# Mutations in a minibinder against the transcriptional repressor SdpR

The target is the bacterial transcriptional repressor SdpR.

Target sequence: MSTEEKKPEEGGVAGETDAGSCDCDYRTLVGVFKALSDESRQKILLALEEEGEMRVADLVKRFHISQPTMSHHLGVLRNSGLVNDRREGQSVYYSVNRRWLSDCCGGYLSRFDFDED

Starting binder sequence: MRSRKEKAEFLIKEFIRVFKKETKGKNSEEIKKIMKEAFKIIFKLIFGDYDEEIEKLIEKEIKKLQ

Predicted structure:
């Protein structure tokens, strides 16, 4: 699924960062917060933030958990948009989805407003 | 004209509601630890907007869960 969708990470589309094409809405944030409602997933995400990109095999070693459990956590994080995966040969790598989250969600608090009536 | 503090407080309260729904059955101290770290990740890593004011708001709202 994720390996067959070639969404260009560096597509070079000048207009893609416009407000209309890159949105960090409330529903997305609810999904992100749900994904972060687990201590293991928090630690995995922070490890990826610190190290940049990691192979699944290295994550399994670092956290001393089974590969199926790690794959589950990574799947939850990926489905929320927090991380991306890529394949290179027989290795699968994960990284923080910095382009989406930082470029779209950066400054969200200043843009956010709500009805109080 | 909502202040930054008012906006952050609203989001924190909304996310606490979501969090409690997701962590149903865990003990109070474990939940508070996980929630505090989740907020730090959201505001600092994702929003890029974290300081002592935000930290104090997070602590204030989490304390209400006692």
């Amino acid at each position: 699924m994720s390996t067959e969708e070639k969404k260009p990470e560096e597509g070079g589309v000048a207009g893609e960062t416009d407000a209309g094409s890159c949105d960090c809405d409330y529903r997305t944030l609810v999904g992100v917060f749900k994904a972060l409602s687990d201590e293991s997933r928090q630690k995995i995400l922070l490890a990826l933030e610190e190290e940049g990109e990691m192979r699944v095999a290295d994550l399994v070693k670092r956290f001393h958990i089974s590969q199926p459990t790690m794959s589950h956590h990574l799947g939850v994080l990926r489905n929320s948009g927090l991380v991306n995966d890529r394949r290179e040969g027989q290795s699968v790598y994960y990284s923080v989805n910095r382009r989406w989250l930082s470029d779209c969600c950066g400054g969200y608090l200043s843009r956010f407003d709500f009805d109080e009536d | 004209m909502r202040s930054r503090k008012e906006k952050a407080e609203f989001l924190i309260k909304e996310f606490i509601r979501v969090f409690k729904k997701e962590t149903k059955g865990k003990n109070s101290e474990e939940i508070k630890k996980i929630m505090k770290e989740a907020f730090k990740i959201i505001f600092k890593l994702i929003f890029g907007d974290y300081d002592e004011e935000i930290e104090k708001l997070i602590e204030k709202e989490i304390k209400k869960l006692q």

All structures and binding effects described here come from computation, not from measurement.

## Phe15Gly

The starting binder serves as the first template. Its Phe15, in the first helix, rests against target Leu29 and Phe33. If the binder undergoes Phe15Gly, its complex with the target is predicted to form more readily, and this candidate becomes the template.

Gly15 only grazes target Phe33, but binder Ile42 gains target Val32 and binder Phe47 gains target Leu109, while binder Lys7, Ala8 and Phe10 lose contacts. Removing the ring may let the helices settle differently, outweighing glycine's usual cost to helix stability.

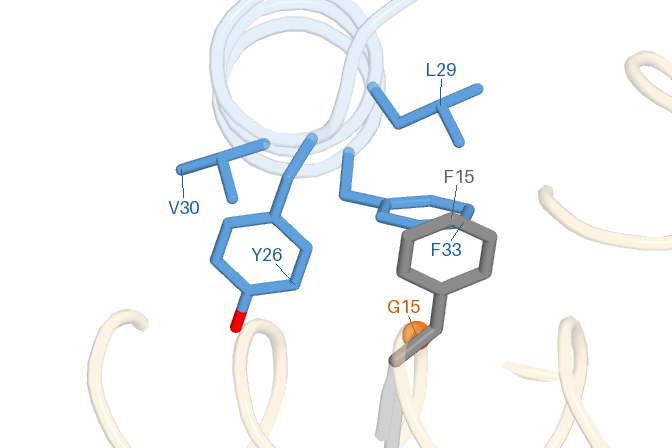
Phe15Gly beside target Leu29 and Phe33, with the old side chain gray, the new one orange and target residues blue. In every panel, a dashed line is a polar contact in that particular model; the description keeps to bonds found in a majority of the models.

## Glu14Met

Binder Glu14, in the first helix, lies against target Tyr26 and hydrogen-bonds to it. Predicted binding after Glu14Met remains comparable, so the template stays.

Methionine gives up the hydrogen bond but reaches target Tyr26, Leu29, Phe33 and Tyr108. The added hydrophobic contact plausibly offsets the lost polar one.

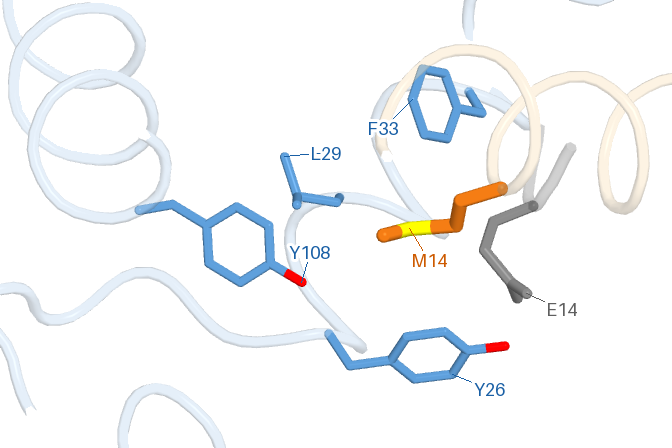
Glu14Met with target Tyr26, Leu29, Phe33 and Tyr108.

## Arg2Glu

Arg2, in the binder's N-terminal loop, brushes target Phe112 in the template. As a result of Arg2Glu, computed affinity holds, and the mutation is not adopted.

Glu2 makes no lasting contact. Tolerance of a charge reversal suggests that the arginine contributes little here.

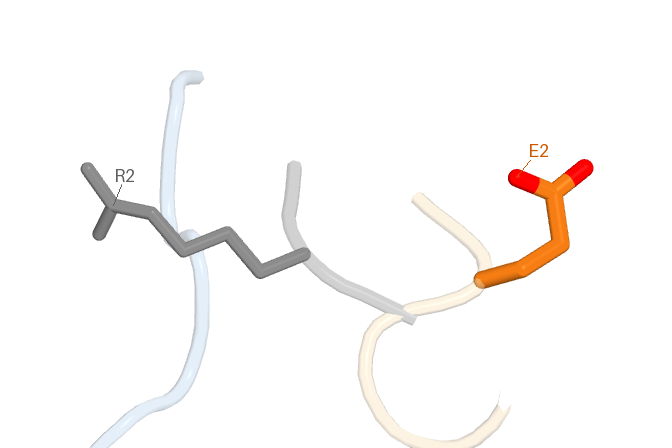
Arg2Glu, with the old binder laid onto the new pose and no target residue near enough to draw.

## Lys7Met

Binder Lys7, in the first helix, leans on target Phe112. Carrying Lys7Met, the binder is expected to bind as before, and the template is unchanged.

Met7 retains that contact and adds target Leu109. Lysine's aliphatic stem may already supply much of what methionine offers.

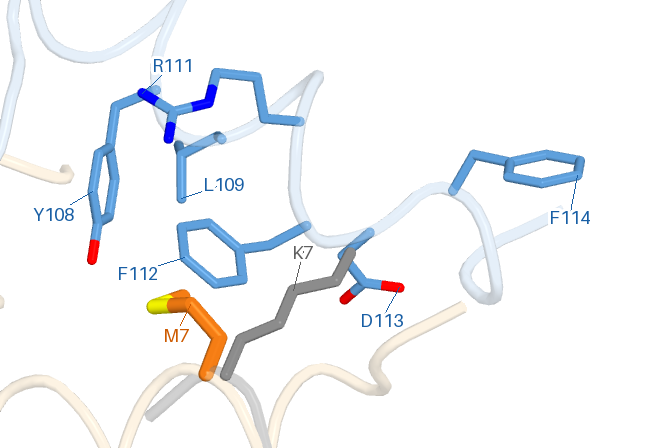
Lys7Met near target Leu109 and Phe112.

## Ile46Leu

Binder Ile46, late in the second helix, touches target Cys105. Modelled engagement of the target by the Ile46Leu variant persists unchanged, so the template stands.

Leu46 meets target Leu82 and Leu101 instead. The similarly sized side chain seems to trade one hydrophobic contact for another.

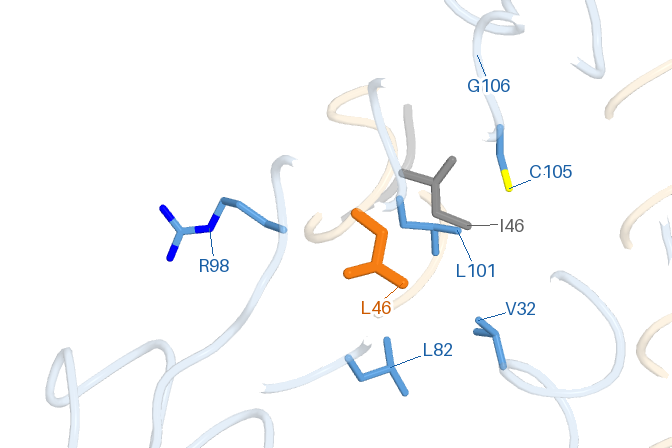
Ile46Leu among target Leu82, Leu101 and Cys105.

## Ile34Pro and Ile41Lys

In the binder's second helix, Ile34 touches target Ser37 and hydrogen-bonds through its backbone to target Gln42, while Ile41 sits against target Leu36, Gln42 and Leu46. If the binder undergoes Ile34Pro and Ile41Lys, the complex is predicted to form far less readily. The candidate is discarded.

Pro34 keeps only the hydrogen bond, Lys41 touches only target Leu45, and binder Leu45 loses contacts. Proline may distort the helix, and lysine brings charge to a largely hydrophobic patch; their effects cannot be separated.

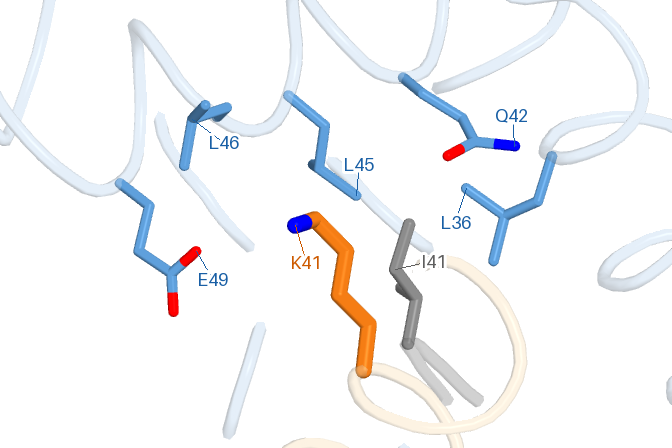
Ile41Lys with target Leu36, Gln42, Leu45 and Leu46.

## Leu11Val and Ala38Val

Binder Leu11, in the first helix, lightly touches target Leu29, Phe33 and Leu109; binder Ala38, in the second, grazes target Leu36 and Gln42. Computed binding after Leu11Val and Ala38Val deteriorates sharply, and neither is kept.

Val11 contacts target Leu109, and Val38 presses on target Phe33, Leu36 and Gln42, while binder Ile42 loses target Leu36. Crowding at position 38 is possible, as is a cost from placing β-branched residues in helices, but neither mutation is tested alone.

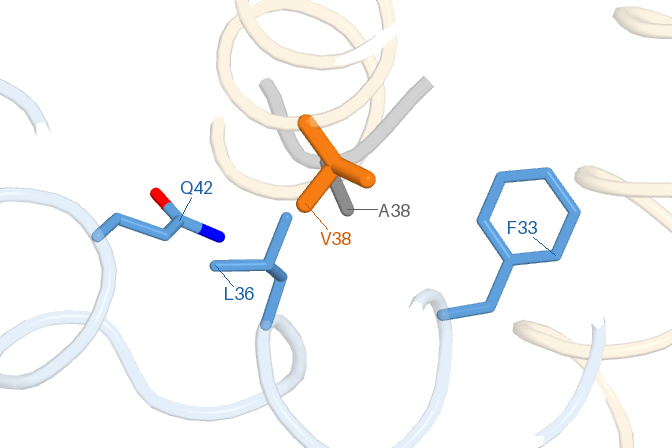
Ala38Val facing target Phe33, Leu36 and Gln42.

## Met1Gly and Arg2Pro

At the binder's N-terminus, Met1 has no stable partner and Arg2 skims target Phe112. As a result of Met1Gly and Arg2Pro, predicted affinity increases, and this candidate becomes the template.

Gly1 remains free, and Pro2 only brushes target Phe112 and Asp113. These contacts do not explain the gain, which belongs to the pair.

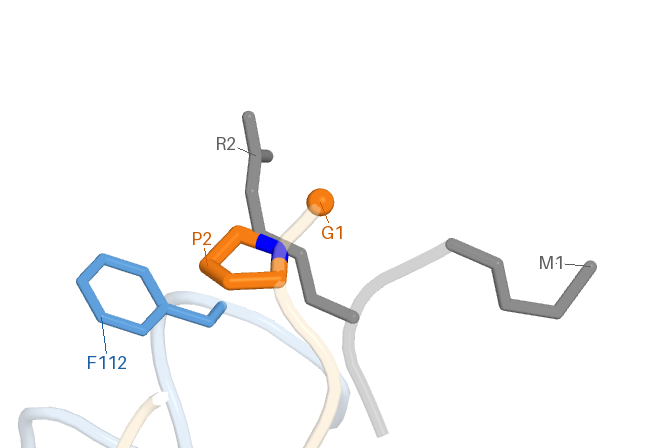
Arg2Pro and Met1Gly near target Phe112.

## Pro2Thr

Binder Pro2 lies loosely beside target Phe112 and Asp113. With Pro2Thr, the binder is expected to bind as before, so proline stays.

Thr2 grazes target Asp113, Phe114 and Asp115. Proline's rigidity is apparently not essential at this terminus.

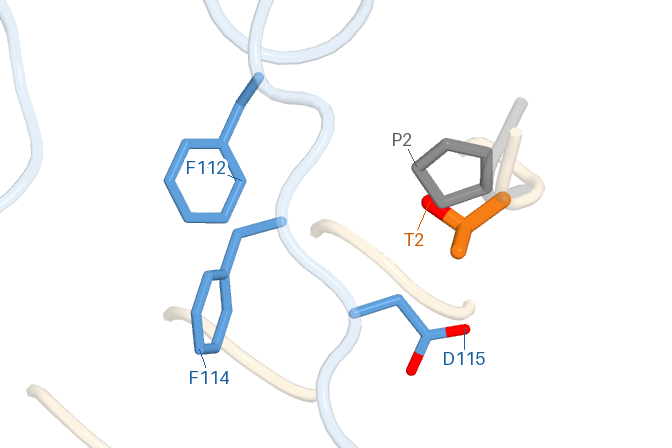
Pro2Thr near target Phe112, Phe114 and Asp115.

## Lys33Glu

Binder Lys33, in the second helix, forms a salt bridge with target Glu39. Predicted engagement by the Lys33Glu variant persists unchanged, and the template is retained.

Glu33 has no lasting partner. The bridge appears dispensable, perhaps because water competes for both charges.

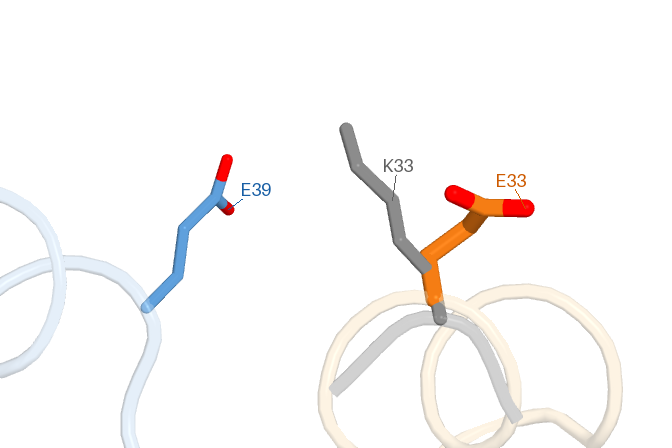
Lys33Glu and target Glu39.

## Asp49Ala

Asp49, in the loop after the binder's second helix, makes no consistent target contact in the template. If the binder undergoes Asp49Ala, the complex is expected to form as readily, and the template stays.

Ala49 is equally detached, which probably explains why removing the charge matters little.

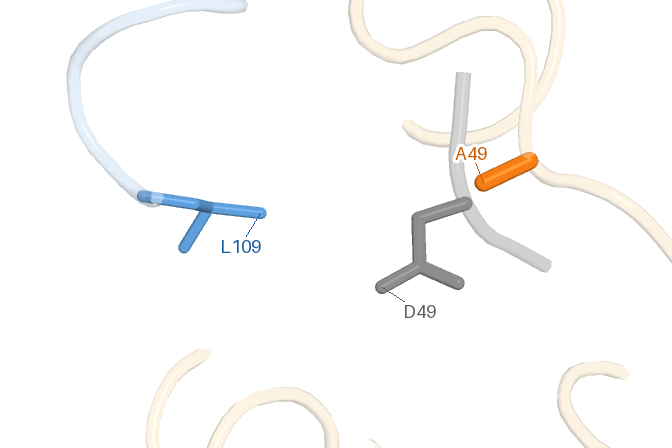
Asp49Ala with target Leu109.

## Phe19Pro and Lys33Asn

Binder Phe19, in the first helix, covers target Phe33 and Ser37, and binder Lys33 pairs with target Glu39. Modelled binding after Phe19Pro and Lys33Asn deteriorates greatly, and the candidate is dropped.

Pro19 touches target Lys34 instead, Asn33 loses the bridge, and contacts shift along the second helix. Since Lys33Glu is tolerated, suspicion falls on proline, which removes an aromatic ring and interrupts helical hydrogen bonding, though it is not tested alone.

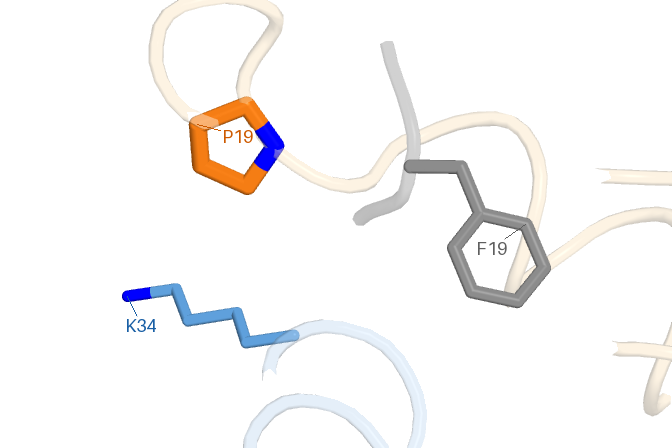
Phe19Pro near target Lys34, with the old binder laid onto the new pose.

## Phe19Asp

Here binder Phe19, the partner of target Phe33 and Ser37, is mutated alone. As a result of Phe19Asp, computed affinity decreases, so phenylalanine stays.

Asp19 merely skims target Lys34 and Ser37, and binder Glu14 no longer lies against target Tyr26. A short, charged side chain probably cannot replace the ring's hydrophobic cover of target Phe33.

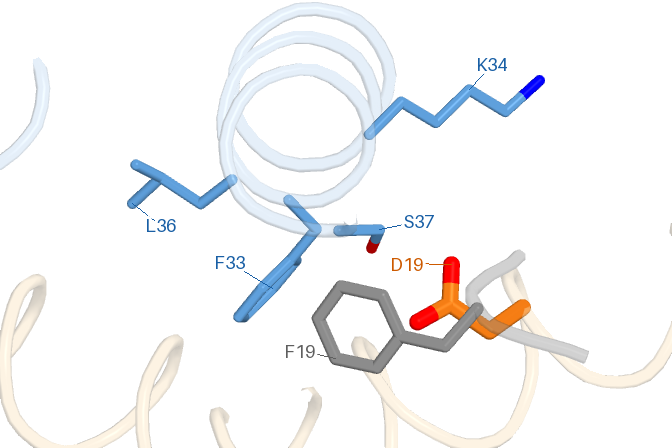
Phe19Asp with target Phe33, Lys34 and Ser37.

## Ile46Phe and Asp49Val

In the present template, binder Ile46 contacts target Leu82, Leu101 and Cys105, while binder Asp49 is unengaged. Bearing Ile46Phe and Asp49Val, the binder is predicted to bind as before, and the pair is not adopted.

Phe46 keeps target Leu82 and Leu101 but loses Cys105, and Val49 finds no partner. The ring seems to fit without reaching new surface in this candidate.

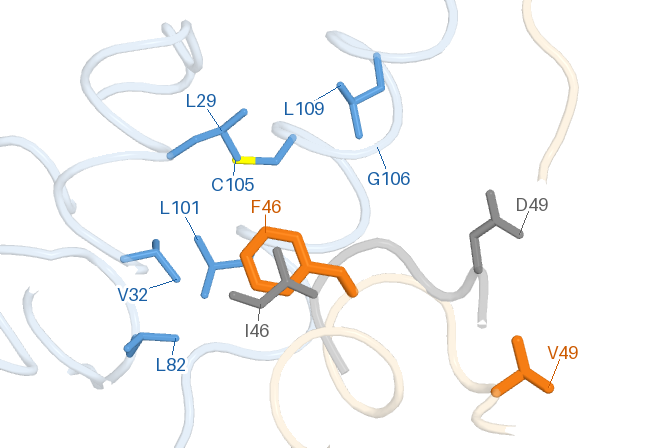
Ile46Phe and Asp49Val with target Leu82, Leu101, Cys105 and Leu109.

## Phe43Gly and Ile46His

In the binder's second helix, Phe43 has no persistent target contact, whereas Ile46 meets target Leu82, Leu101 and Cys105. Predicted engagement by the Phe43Gly and Ile46His variant wanes severely, and the template stands.

Gly43 makes no contact, and His46 retains only target Cys105. Polar histidine may suit the leucines poorly, and glycine may weaken the binder's own fold; either or both could be responsible.

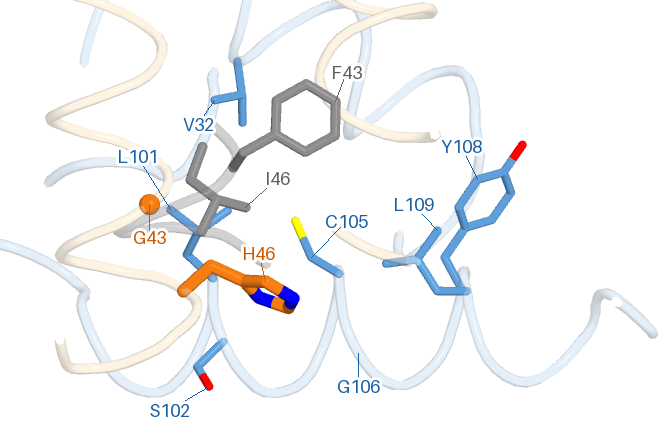
Ile46His and Phe43Gly with target Leu101, Cys105 and Leu109.

## Ile46Phe

Binder Ile46, beside target Leu82, Leu101 and Cys105, now changes with Asp49 left intact. If the binder undergoes Ile46Phe, the complex is predicted to form more readily, and this candidate becomes the template.

Phe46 reaches target Leu45, Leu82, Val96, Asn97 and Leu101. Binder Leu45 gains target Arg98, and binder Phe47 exchanges target Cys105 for Leu101. The ring probably fills this hydrophobic pocket better than isoleucine or leucine. The benefit seems to depend on context, since neither the wider reach nor the gain appears alongside Asp49Val.

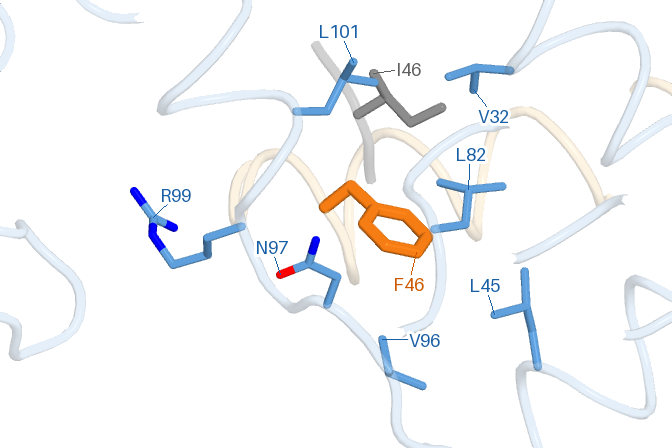
Ile46Phe among target Leu45, Leu82, Val96, Asn97 and Leu101.

## Arg4Leu and Phe46Ile

Binder Arg4, early in the first helix, has no regular partner, while binder Phe46 occupies the pocket around target Leu82, Val96 and Leu101. Computed binding after Arg4Leu and Phe46Ile deteriorates, so the template is kept.

Leu4 stays clear of the target, Ile46 touches only target Cys105, and binder Leu45 and Phe47 lose contacts. This fits a reversal of the preceding gain, although Arg4Leu may contribute.

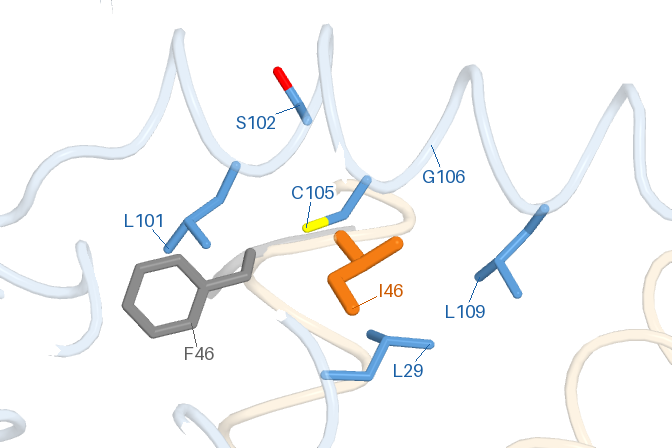
Phe46Ile near target Leu101 and Cys105, with the old binder laid onto the new pose.

## Ala38Gly and Phe39Leu

In the binder's second helix, Ala38 grazes target Leu36 and Gln42, and Phe39 grazes target Phe33. As a result of Ala38Gly and Phe39Leu, predicted affinity holds, and the template is unchanged.

Gly38 keeps its faint contacts and Leu39 has none. Binder Leu45 trades target Val96 and Arg98 for a backbone hydrogen bond to target Arg99. Smaller residues are probably tolerated because the originals contribute little directly.

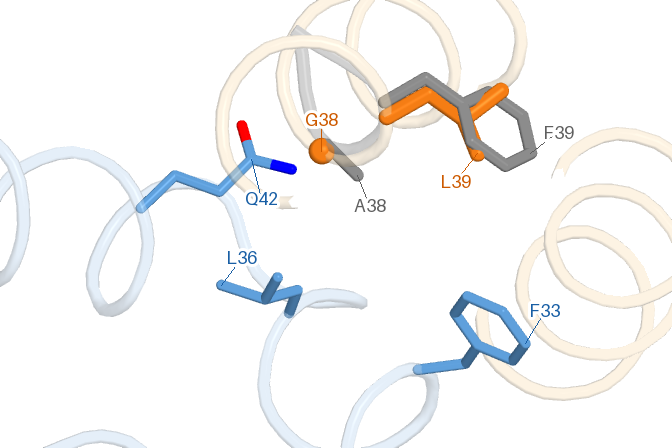
Ala38Gly and Phe39Leu with target Phe33, Leu36 and Gln42.

## Ile31Lys and Ile42Thr

Also in the second helix, binder Ile31 is free of the target, while binder Ile42 nestles against target Val32, Phe33 and Leu36. With Ile31Lys and Ile42Thr, the binder is expected to bind as before, and neither is adopted.

Lys31 remains free, and Thr42 only brushes target Phe33, Leu36 and Leu101. New backbone hydrogen bonds, from binder Leu45 to target Arg99 and binder Phe46 to target Leu101, may compensate for the looser hydrophobic fit.

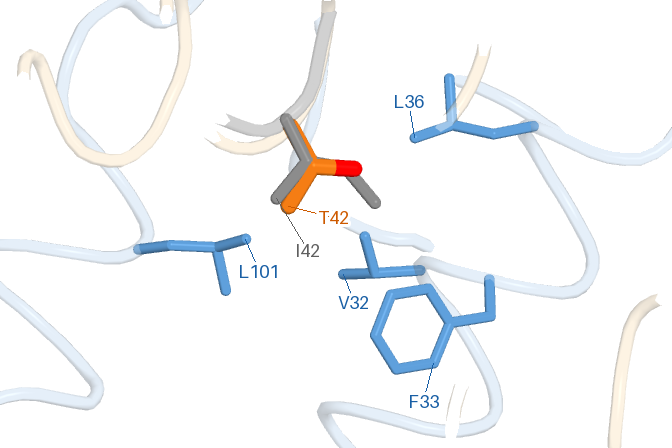
Ile42Thr with target Val32, Phe33, Leu36 and Leu101.

## The resulting design

The best design combines Met1Gly, Arg2Pro, Phe15Gly and Ile46Phe. It is predicted to bind far better than the starting binder, and its interface is modelled with confidence.

Final sequence: GPSRKEKAEFLIKEGIRVFKKETKGKNSEEIKKIMKEAFKIIFKLFFGDYDEEIEKLIEKEIKKLQ

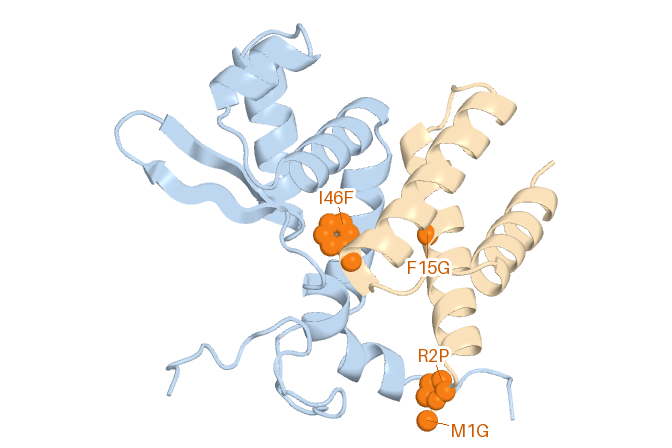
The final complex, with the target pale blue, the binder pale orange and side chains that differ from the start as orange spheres.

## What SdpR asks of a binder

The predictions favor hydrophobic side chains on two helices. The clearest preferences are phenylalanine at binder position 19, covering target Phe33, and at position 46, filling the pocket around target Leu82, Val96 and Leu101. Position 15 does better with glycine than phenylalanine. Binder Phe10, Leu11, Val18, Ile34, Ile41, Ile42, Leu45 and Phe47 supply further nonpolar contact, though their individual worth is not established. Glycine and proline are favored together at the N-terminus, for unclear reasons.

Binder positions 2, 7, 14, 33 and 49 each tolerate a single substitution, and neither the salt bridge to target Glu39 nor binder Glu14's hydrogen bond appears essential. The predictions argue against aspartate at binder position 19. On the weaker evidence of paired mutations, they also disfavor proline at helical positions 19 and 34, lysine at 41, valines at 11 and 38, and glycine at 43 with histidine at 46.